The target is the SbsA Ig-like domain-containing protein from Cystobacterineae, possibly only one domain of it, and the binder is a nanobody. Residues are numbered sequentially along each chain.

Target sequence: MRRLLWVGLLGCAGCLEPGDPFLSAADTKPPEVVSTEPGPGGTVSARGTVQILFSERMETRTLRPGIAVFEGRVEVPLTVTAPPELEGEDGVERGDVPSTITVSAEAGSFTPGTAYTLVLRTLLTDSQGNPLAQEVRVPFRTEP

Starting binder sequence: EVQLVESGGGLVQAGGSLRLSCVASGIDISTHELAWYRQPPGNERDWVATIWFSATVYADSVKGRFTVSRDNAKNTLYLQMNSLEPEDTATYYCWDANVNIWGQGTLVTVSS

The predicted pose of the binder on its target:
């Protein structure tokens, strides 16, 4: 015998339940890739770095598995550097502000005159565990 | 010595505009991540806007009203503030993320 008394209460979008205090209803927004240097199709010195501006602070533990550079099908060993911890007025890091991540070849140099692809995977999360919504691929080249 | 020095603050009526400047000395800011923050009276310092190369990001509360820009030849960061509201009243600070240096702040007061 099926019961028709299953009534799910649907809150309207953007509405709060009556009588609840204003809890932080901040949407758990995915981090975004705002920009890269070099940009898509851009060029960098073989001894240079690739930098990524994210919309917010990224979880450090996800940087190494989440960031790759490929020469064709071959993954390049990388050094990934996050910015220093920022102190706010109260000494608490604010994770909701943009930040840059720096990427270089672990060997100290990429191969000159060579095409690469930067890959930013959905394993990357912000400090609250929200993953990057979609993989981002950025082609770039090194100078001869 | 590395310094950031803000200027351009003052008293303005609601609906008005101001342009803040932040002049850097002792460093070249052209490749740096730079930001504006503000501290309303009796409140925490809040992020306003970030610029990195040509990329800009804004807090929701200022989007469409404020514009961050940079003049690398003058080693200067700007904040153009339009359609000012009393809630924009704060001390405004510039910050260089790469060296973790703050300016001294410039006071903006928006009267109703």
């Amino acid at each position: 015998m099926r019961r028709l008394l299953w009534v799910g209460l649907l809150g309207c979008a953007g509405c709060l339940e009556p009588g609840d205090p204003f809890l932080s209803a901040a949407d758990t927004k995915p981090p975004e890739v705002v920009s890269t240097e070099p940009g898509p199709g851009g060029t960098v010195s073989a001894r240079g770095t690739v930098q990524i501006l994210f919309s917010e602070r990224m979880e450090t533990r996800t940087l190494r598995p989440g960031i790759a550079v490929f020469e064709g099908r071959v993954e390049v060993p990388l050094t990934v550097t996050a910015p220093p911890e920022l102190e706010g007025e109260d000494g608490v890091e604010r994770g909701d502000v943009p930040s840059t991540i720096t990427v270089s070849a672990e060997a100290g140099s990429f191969t000159p005159g060579t095409a690469y692809t930067l890959v930013l995977r959905t394993l990357l999360t912000d400090s609250q565990g929200n993953p990057l919504a979609q993989e981002v691929r950025v082609p770039f080249r090194t100078e001869p | 010595e590395v310094q950031l020095v803000e200027s351009g603050g003052g008293l303005v009526q609601a609906g008005g505009s101001l342009r803040l400047s932040c002049v850097a000395s002792g460093i070249d800011i052209s490749t740096h991540e730079l930001a504006w923050y503000r501290q309303p009276p009796g409140n925490e310092r809040d992020w306003v806007a970030t610029i990195w190369f040509s990329a800009t990001v804004y807090a929701d509360s200022v989007k469409g009203r404020f514009t961050v820009s940079r003049d690398n030849a003058k080693n200067t960061l700007y904040l153009q503030m339009n359609s000012l509201e009393p809630e924009d009243t704060a001390t405004y600070y510039c910050w260089d993320a790469n060296v973790n240096i703050w300016g001294q702040g410039t006071l903006v007061t928006v009267s109703s």

Nothing here is measured in the laboratory: the structures and the binding outcomes alike are computational predictions.

Introducing F53P into the starting binder is predicted to decrease its affinity for the target. Residue 53 lies in CDR2, one of the loops that can reach the target. Neither Phe53 nor Pro53 is placed reliably by the model, so no contact can be said to be lost. A plausible reason is that proline gives up the broad aromatic face of phenylalanine. The starting design remains the best design so far.

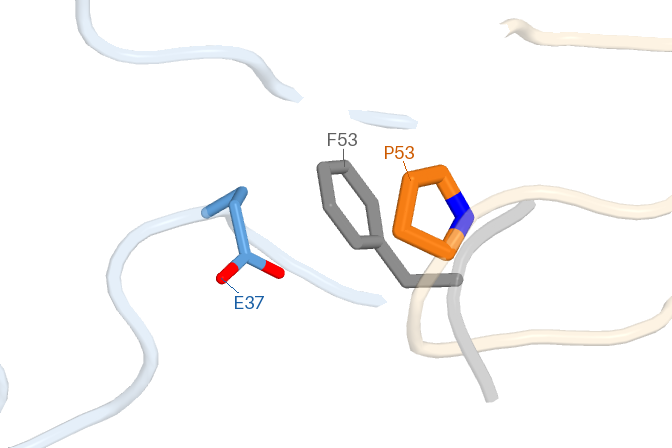
Close-up of F53P, with the old side chain in gray, the new one in orange and target residue Glu37 in blue. Dashes in these pictures mark polar contacts in a single prediction; the discussion ignores those that don't recur across predictions.

Annotation for F53I, made on the same starting design: affinity-reducing, by prediction. Isoleucine is hydrophobic like phenylalanine but has no aromatic ring, and that loss may be what hurts. The modelled position is again unreliable before and after the change, so the contacts themselves explain nothing. The mutation is not kept, and Phe53 stays.

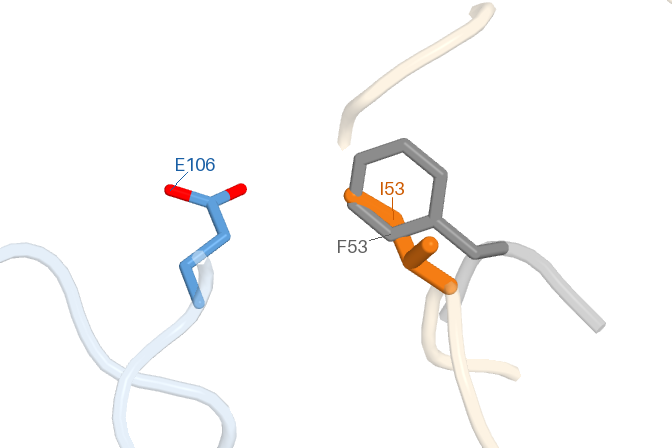
Close-up of F53I, with the old binder laid onto the new pose and target residue Glu106 drawn.

Binding verdict, W52F in the binder: improved, according to the prediction. Trp52 is the CDR2 neighbor of Phe53, and in the starting design it has no dependable placement. Phe52 does: its ring rests against target residues Glu37, Gln51, Leu53 and Thr100. Phenylalanine keeps an aromatic surface while being smaller than tryptophan, which may let it fit this patch more easily. W52F is carried forward, and the mutant becomes the best design so far.

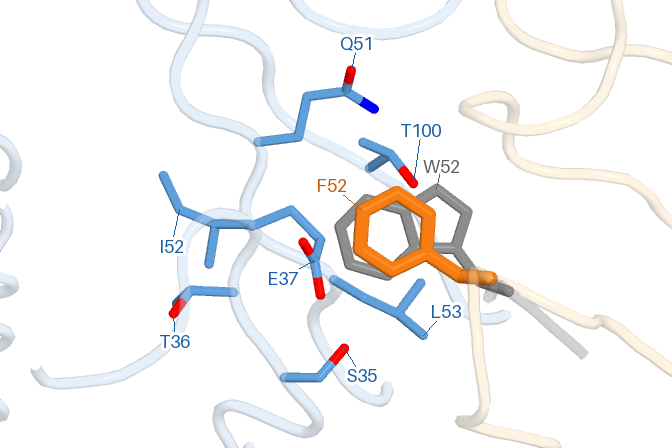
Close-up of W52F, with target residues Ser35, Thr36, Glu37, Gln51, Ile52, Leu53 and Thr100 drawn.

Think of F53L combined with A97V as a large downgrade to predicted binding. In the best design so far, Phe53 now lies against target Glu37, while Ala97, in CDR3, makes only a slight contact with target Pro84. The model no longer places either new side chain with confidence. Leucine lacks the ring of Phe53, which may contribute to the loss, but the two mutations arrive together and their shares cannot be separated. Neither is kept.

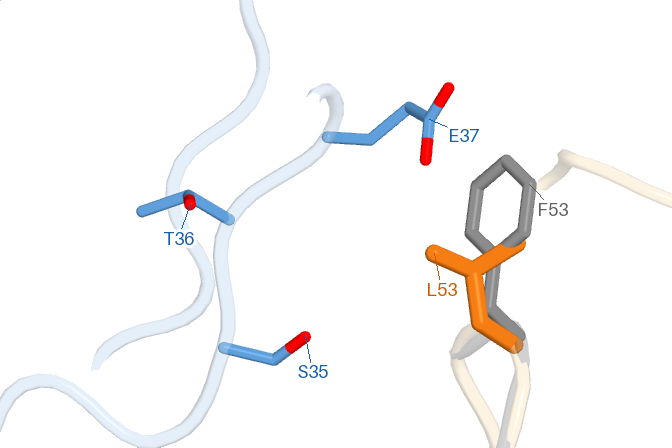
Close-up of F53L, with target residues Ser35, Thr36 and Glu37 drawn.

It seems that the variant carrying A55I and A97M binds the target much less strongly than the best design so far, as predicted. Ala55, in CDR2, grazes target residues Val34, Ser35 and Leu53, and Ala97 lightly meets Pro84. Once both are replaced, neither position has a trustworthy pose. Both new side chains are considerably larger than alanine, so crowding is a reasonable suspicion, though this mutant cannot say at which position. Both alanines stay.

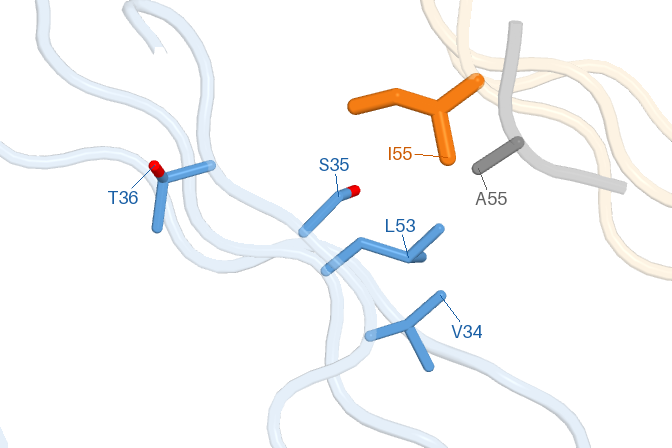
Close-up of A55I, with target residues Val34, Ser35, Thr36 and Leu53 drawn.

Introducing A55L and A97V together into the binder is predicted to decrease its affinity for the target by a large margin. The starting contacts are the same light ones: Ala55 near Val34, Ser35 and Leu53, and Ala97 near Pro84. The modelled placement again becomes unreliable at both positions. Added bulk may be the problem here too, but the effect belongs to the pair, not to either mutation alone. The best design so far is unchanged.

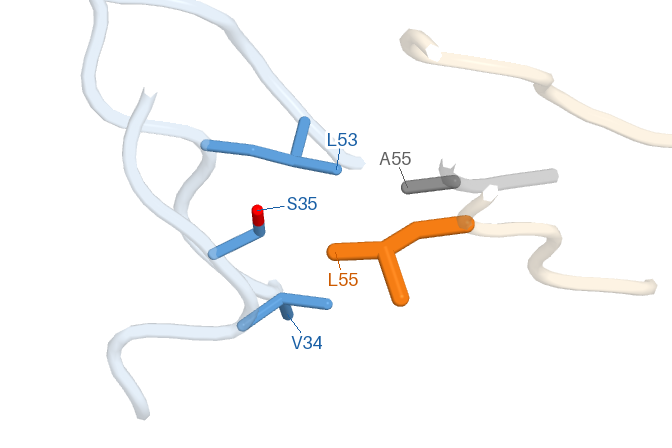
Close-up of A55L, with target residues Val34, Ser35 and Leu53 drawn.

Annotation for V57L: affinity-enhancing, by prediction. Val57, near the end of CDR2, rests against target Pro98. Leu57 keeps that contact and adds two more, with Val34 and Leu53, which lie on strands of the target. The longer hydrophobic side chain probably covers more of this nonpolar surface than valine can. V57L joins W52F in the best design so far.

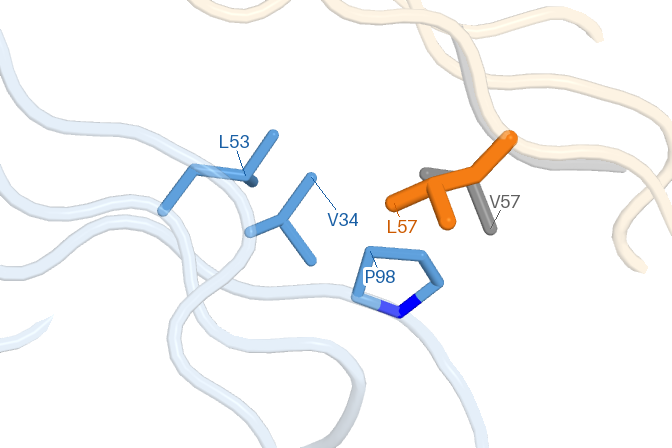
Close-up of V57L, with target residues Val34, Leu53 and Pro98 drawn.

Binding verdict, N100L in the binder: worsened, according to the prediction. Asn100, in CDR3, lies against target Pro84, and Leu100 does the same, so the direct contact survives. The losses appear elsewhere: the backbone of Thr31 no longer hydrogen-bonds to target Gln51, and Glu33 no longer touches Ser99. Leucine also lacks the polar amide of asparagine, which may matter at this edge of the interface. The mutation is dropped, and Asn100 remains.

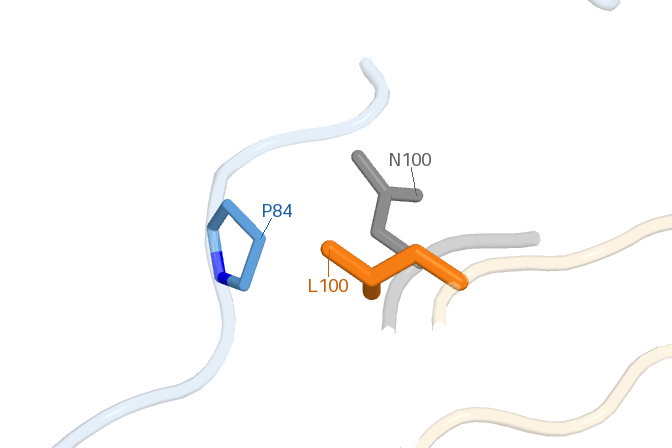
Close-up of N100L, with target residue Pro84 drawn.

Think of L34T combined with A97D as a large upgrade to predicted binding. Residue 34, in CDR1, has no lasting contact with the target either as leucine or as threonine. At position 97, alanine's slight contact with Pro84 becomes a light touch on Pro83, Pro84 and Thr100. Phe52 also gains Ser35, while Glu33 loses its packing against Ser99 and Thr100, and Thr50 loses Pro98. These modest changes do not account for so large a gain. Both mutations make their positions more polar, which may help, but neither can be credited alone. Both are carried forward in the new best design so far.

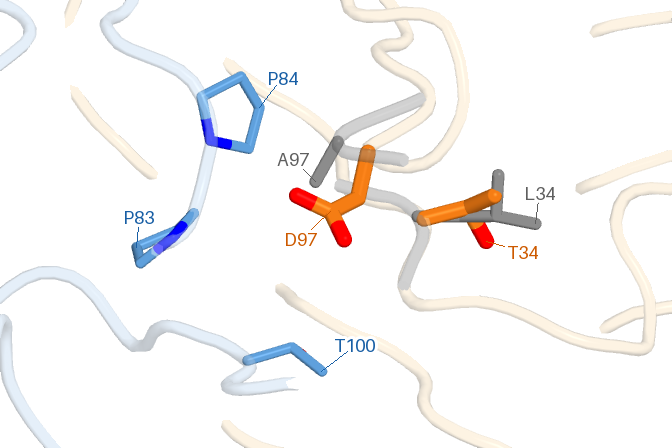
Close-up of L34T and A97D, with target residues Pro83, Pro84 and Thr100 drawn.

It seems that the V99I variant binds the target much less strongly than the best design so far, as predicted. Residue 99, in CDR3, has no stable contact with the target before or after the change. Around it, Thr50 gains Pro98 and Phe52 gains Thr100, but Phe52 loses Ser35 and the Thr31 backbone loses its hydrogen bond to Gln51. The extra carbon of isoleucine may disturb the loop from within, although the contacts do not prove it. Val99 stays.

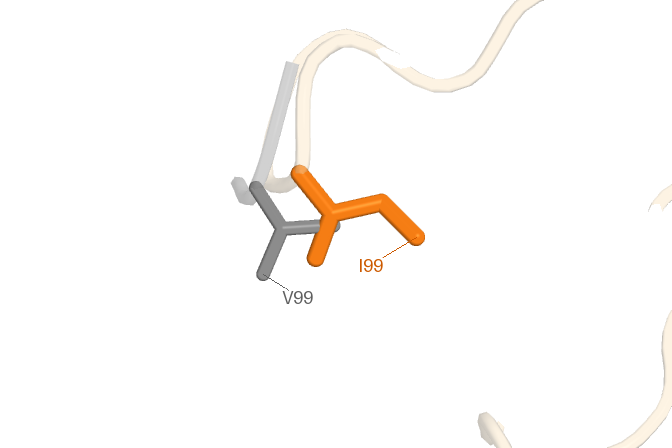
Close-up of V99I, with no target residue close enough to be drawn.

Introducing V99I together with N100L into the binder is predicted to decrease its affinity for the target. Ile99 now reaches target Leu86, and Leu100 keeps the contact that Asn100 makes with Pro84. What Leu100 cannot keep is the side-chain hydrogen bond from Asn100 to the backbone of Glu85, because leucine has no polar group to form it. Glu33 gains contacts with Ser99 and Thr100, while Tyr37 loses Leu86. The missing hydrogen bond is a likely part of the cost, but the mutations are not separated here. Neither is kept.

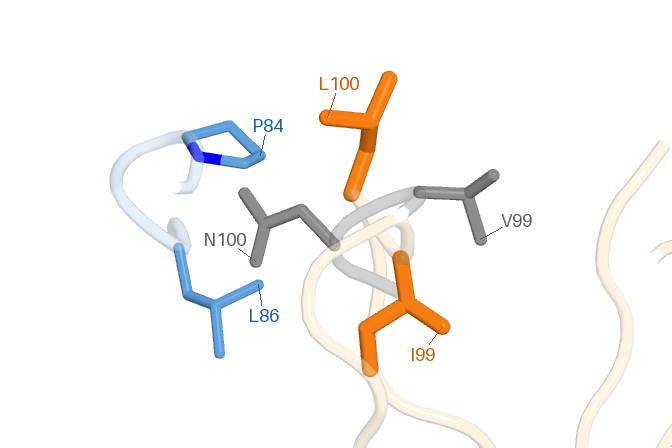
Close-up of V99I and N100L, with the old binder laid onto the new pose and target residues Pro84 and Leu86 drawn.

Annotation for L57Y: strongly affinity-reducing, by prediction. In the best design so far, Leu57 lies against target Val34 and Pro98. Tyr57 has no reliable placement in the model, so neither contact can be counted on. Tyrosine is larger than leucine and carries a polar hydroxyl, a combination that may suit this small nonpolar patch poorly. Leu57 remains.

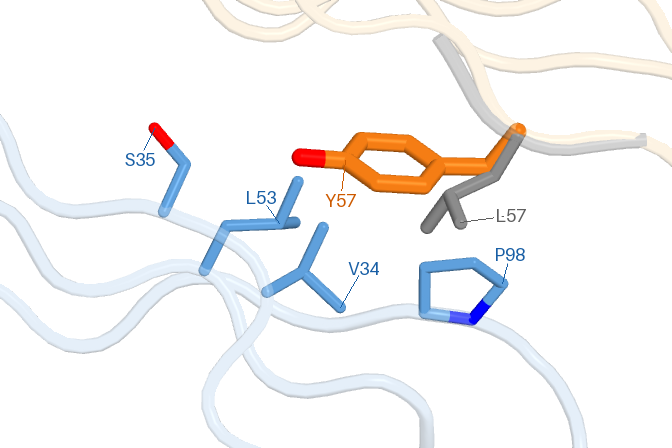
Close-up of L57Y, with the variant laid onto the earlier design's pose and target residues Val34, Ser35, Leu53 and Pro98 drawn.

Binding verdict, I29F in the binder: worsened, according to the prediction. Residue 29 belongs to CDR1 but has no lasting contact with the target as either isoleucine or phenylalanine. Nearby, Glu33 gains Ser99, Thr50 gains Pro98 and Phe52 gains Thr100, while Phe52 loses Ser35. That tally does not explain a loss. The larger aromatic side chain may instead unsettle the loop that carries it. Ile29 stays in the best design so far.

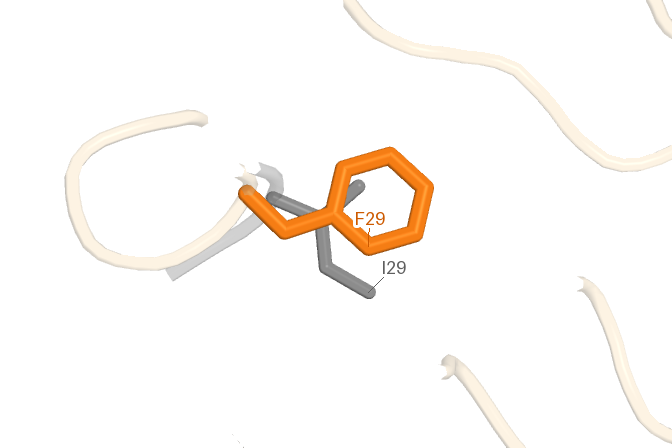
Close-up of I29F, with no target residue close enough to be drawn.

Think of F53I, now tried in the best design so far, as a large downgrade to predicted binding. Here Phe53 has a clear role, lying against target Glu37 beside Phe52. Ile53 has no dependable position in the model, so that contact is lost from view. As isoleucine is also hydrophobic, the missing aromatic ring is the likeliest difference to matter. Phe53 is retained.

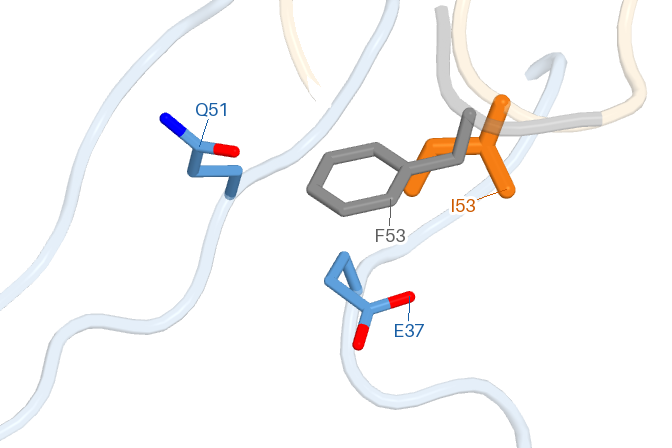
Close-up of F53I, with target residues Glu37 and Gln51 drawn.

It seems that the E33Q variant binds the target much less strongly than the best design so far, as predicted. Glu33, in CDR1, hydrogen-bonds to target Thr100 and also to that residue's backbone. Gln33 is nearly the same size but uncharged, and it keeps only the hydrogen bond to Thr100, not the one to the backbone. Thr50 gains Pro98, and Phe52 exchanges Ser35 for Thr100. Losing the negative charge probably weakens the polar contact at Thr100. The mutation is discarded.

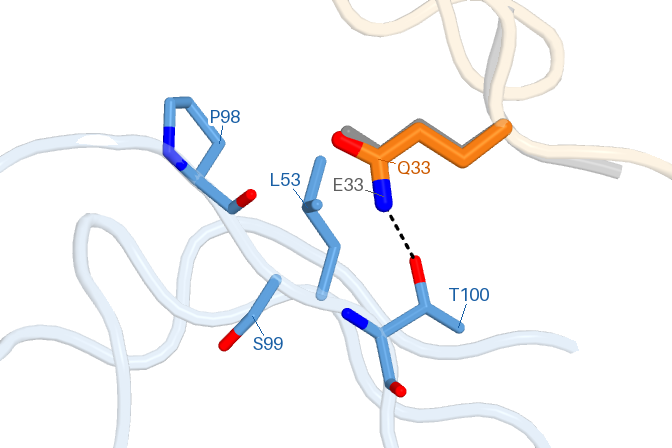
Close-up of E33Q, with target residues Leu53, Pro98, Ser99 and Thr100 drawn.

Introducing F53L into the binder, this time alone, is predicted to decrease its affinity for the target by a large margin. Phe53 again starts out against Glu37, and Leu53 again lacks a trustworthy pose. Leucine offers hydrophobic bulk without an aromatic ring, and that appears not to be enough at this position. The best design so far keeps Phe53.

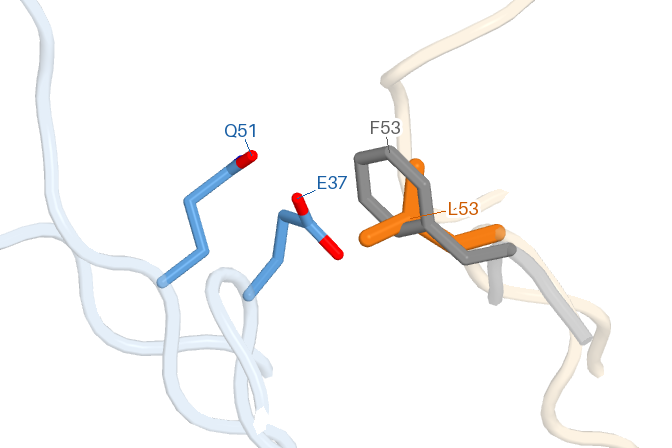
Close-up of F53L, with target residues Glu37 and Gln51 drawn.

Annotation for A55V combined with V99I: strongly affinity-reducing, by prediction. Val55 settles against target Leu53, where Ala55 only grazes Val34, Ser35 and Leu53, and Ile99 gains a faint contact with Pro84. Glu33 also gains Ser99, Asp97 gains firmer contact with Pro83, and Asn98 gains a hydrogen bond to Gln51. The contacts therefore look richer and do not explain the loss. Strain from the added bulk is possible, but the pair cannot be untangled. Neither mutation is kept.

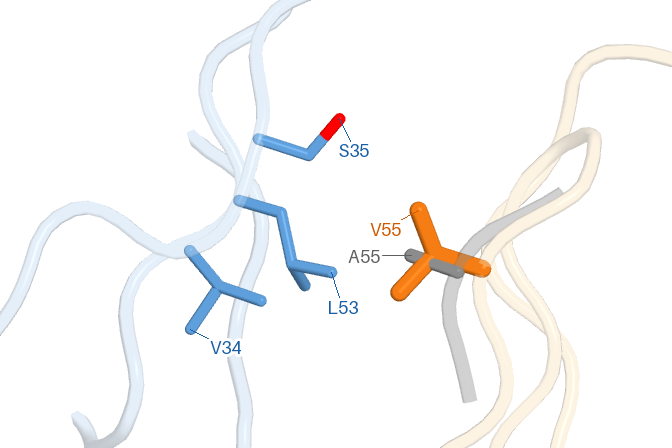
Close-up of A55V, with target residues Val34, Ser35 and Leu53 drawn.

The overall best is the mutant that combines W52F, V57L, L34T and A97D. It is predicted to bind far better than the starting design, and its interface is modelled with confidence.

Final binder sequence: EVQLVESGGGLVQAGGSLRLSCVASGIDISTHETAWYRQPPGNERDWVATIFFSATLYADSVKGRFTVSRDNAKNTLYLQMNSLEPEDTATYYCWDDNVNIWGQGTLVTVSS

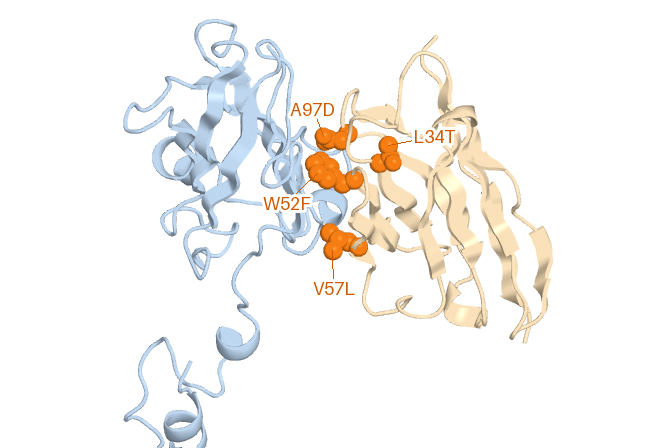
The whole final complex, with the target in pale blue, the binder in pale orange and the side chains that differ from the start as orange spheres.

For this target, the predictions favor a CDR2 loop that presents aromatic and hydrophobic side chains to the strand residues Val34, Ser35, Glu37, Gln51 and Leu53 and to nearby Pro98. Position 52 favors phenylalanine over tryptophan. Position 53 needs its phenylalanine, since proline, isoleucine and leucine are all predicted to be worse. Position 57 favors leucine, with valine less good and tyrosine much worse. Position 55 seems to want small alanine, though every larger residue there is tested alongside another mutation.

In CDR1, Glu33 should keep its charge and its hydrogen bonds to Thr100, and Ile29 is best left alone. In CDR3, Asn100 is favored over leucine, with its contact to Pro84 and its hydrogen bond to the backbone of Glu85. Val99 is better not enlarged to isoleucine, even though it does not touch the target. Asp97 and Thr34 are favored as a pair, with their separate contributions unknown; valine and methionine at position 97 appear only in mutants that fare much worse, always beside another change.

Tyr37 and Trp95 against Leu86, Trp47 against Val97 and Pro98, and the Thr31 backbone hydrogen bond to Gln51 complete the modelled interface. None of these four residues is varied, so keeping them is a cautious choice, not a tested lesson. The main things to avoid are losing the ring at 53, losing the charge at 33, and adding bulk in tight loops merely to gain contacts.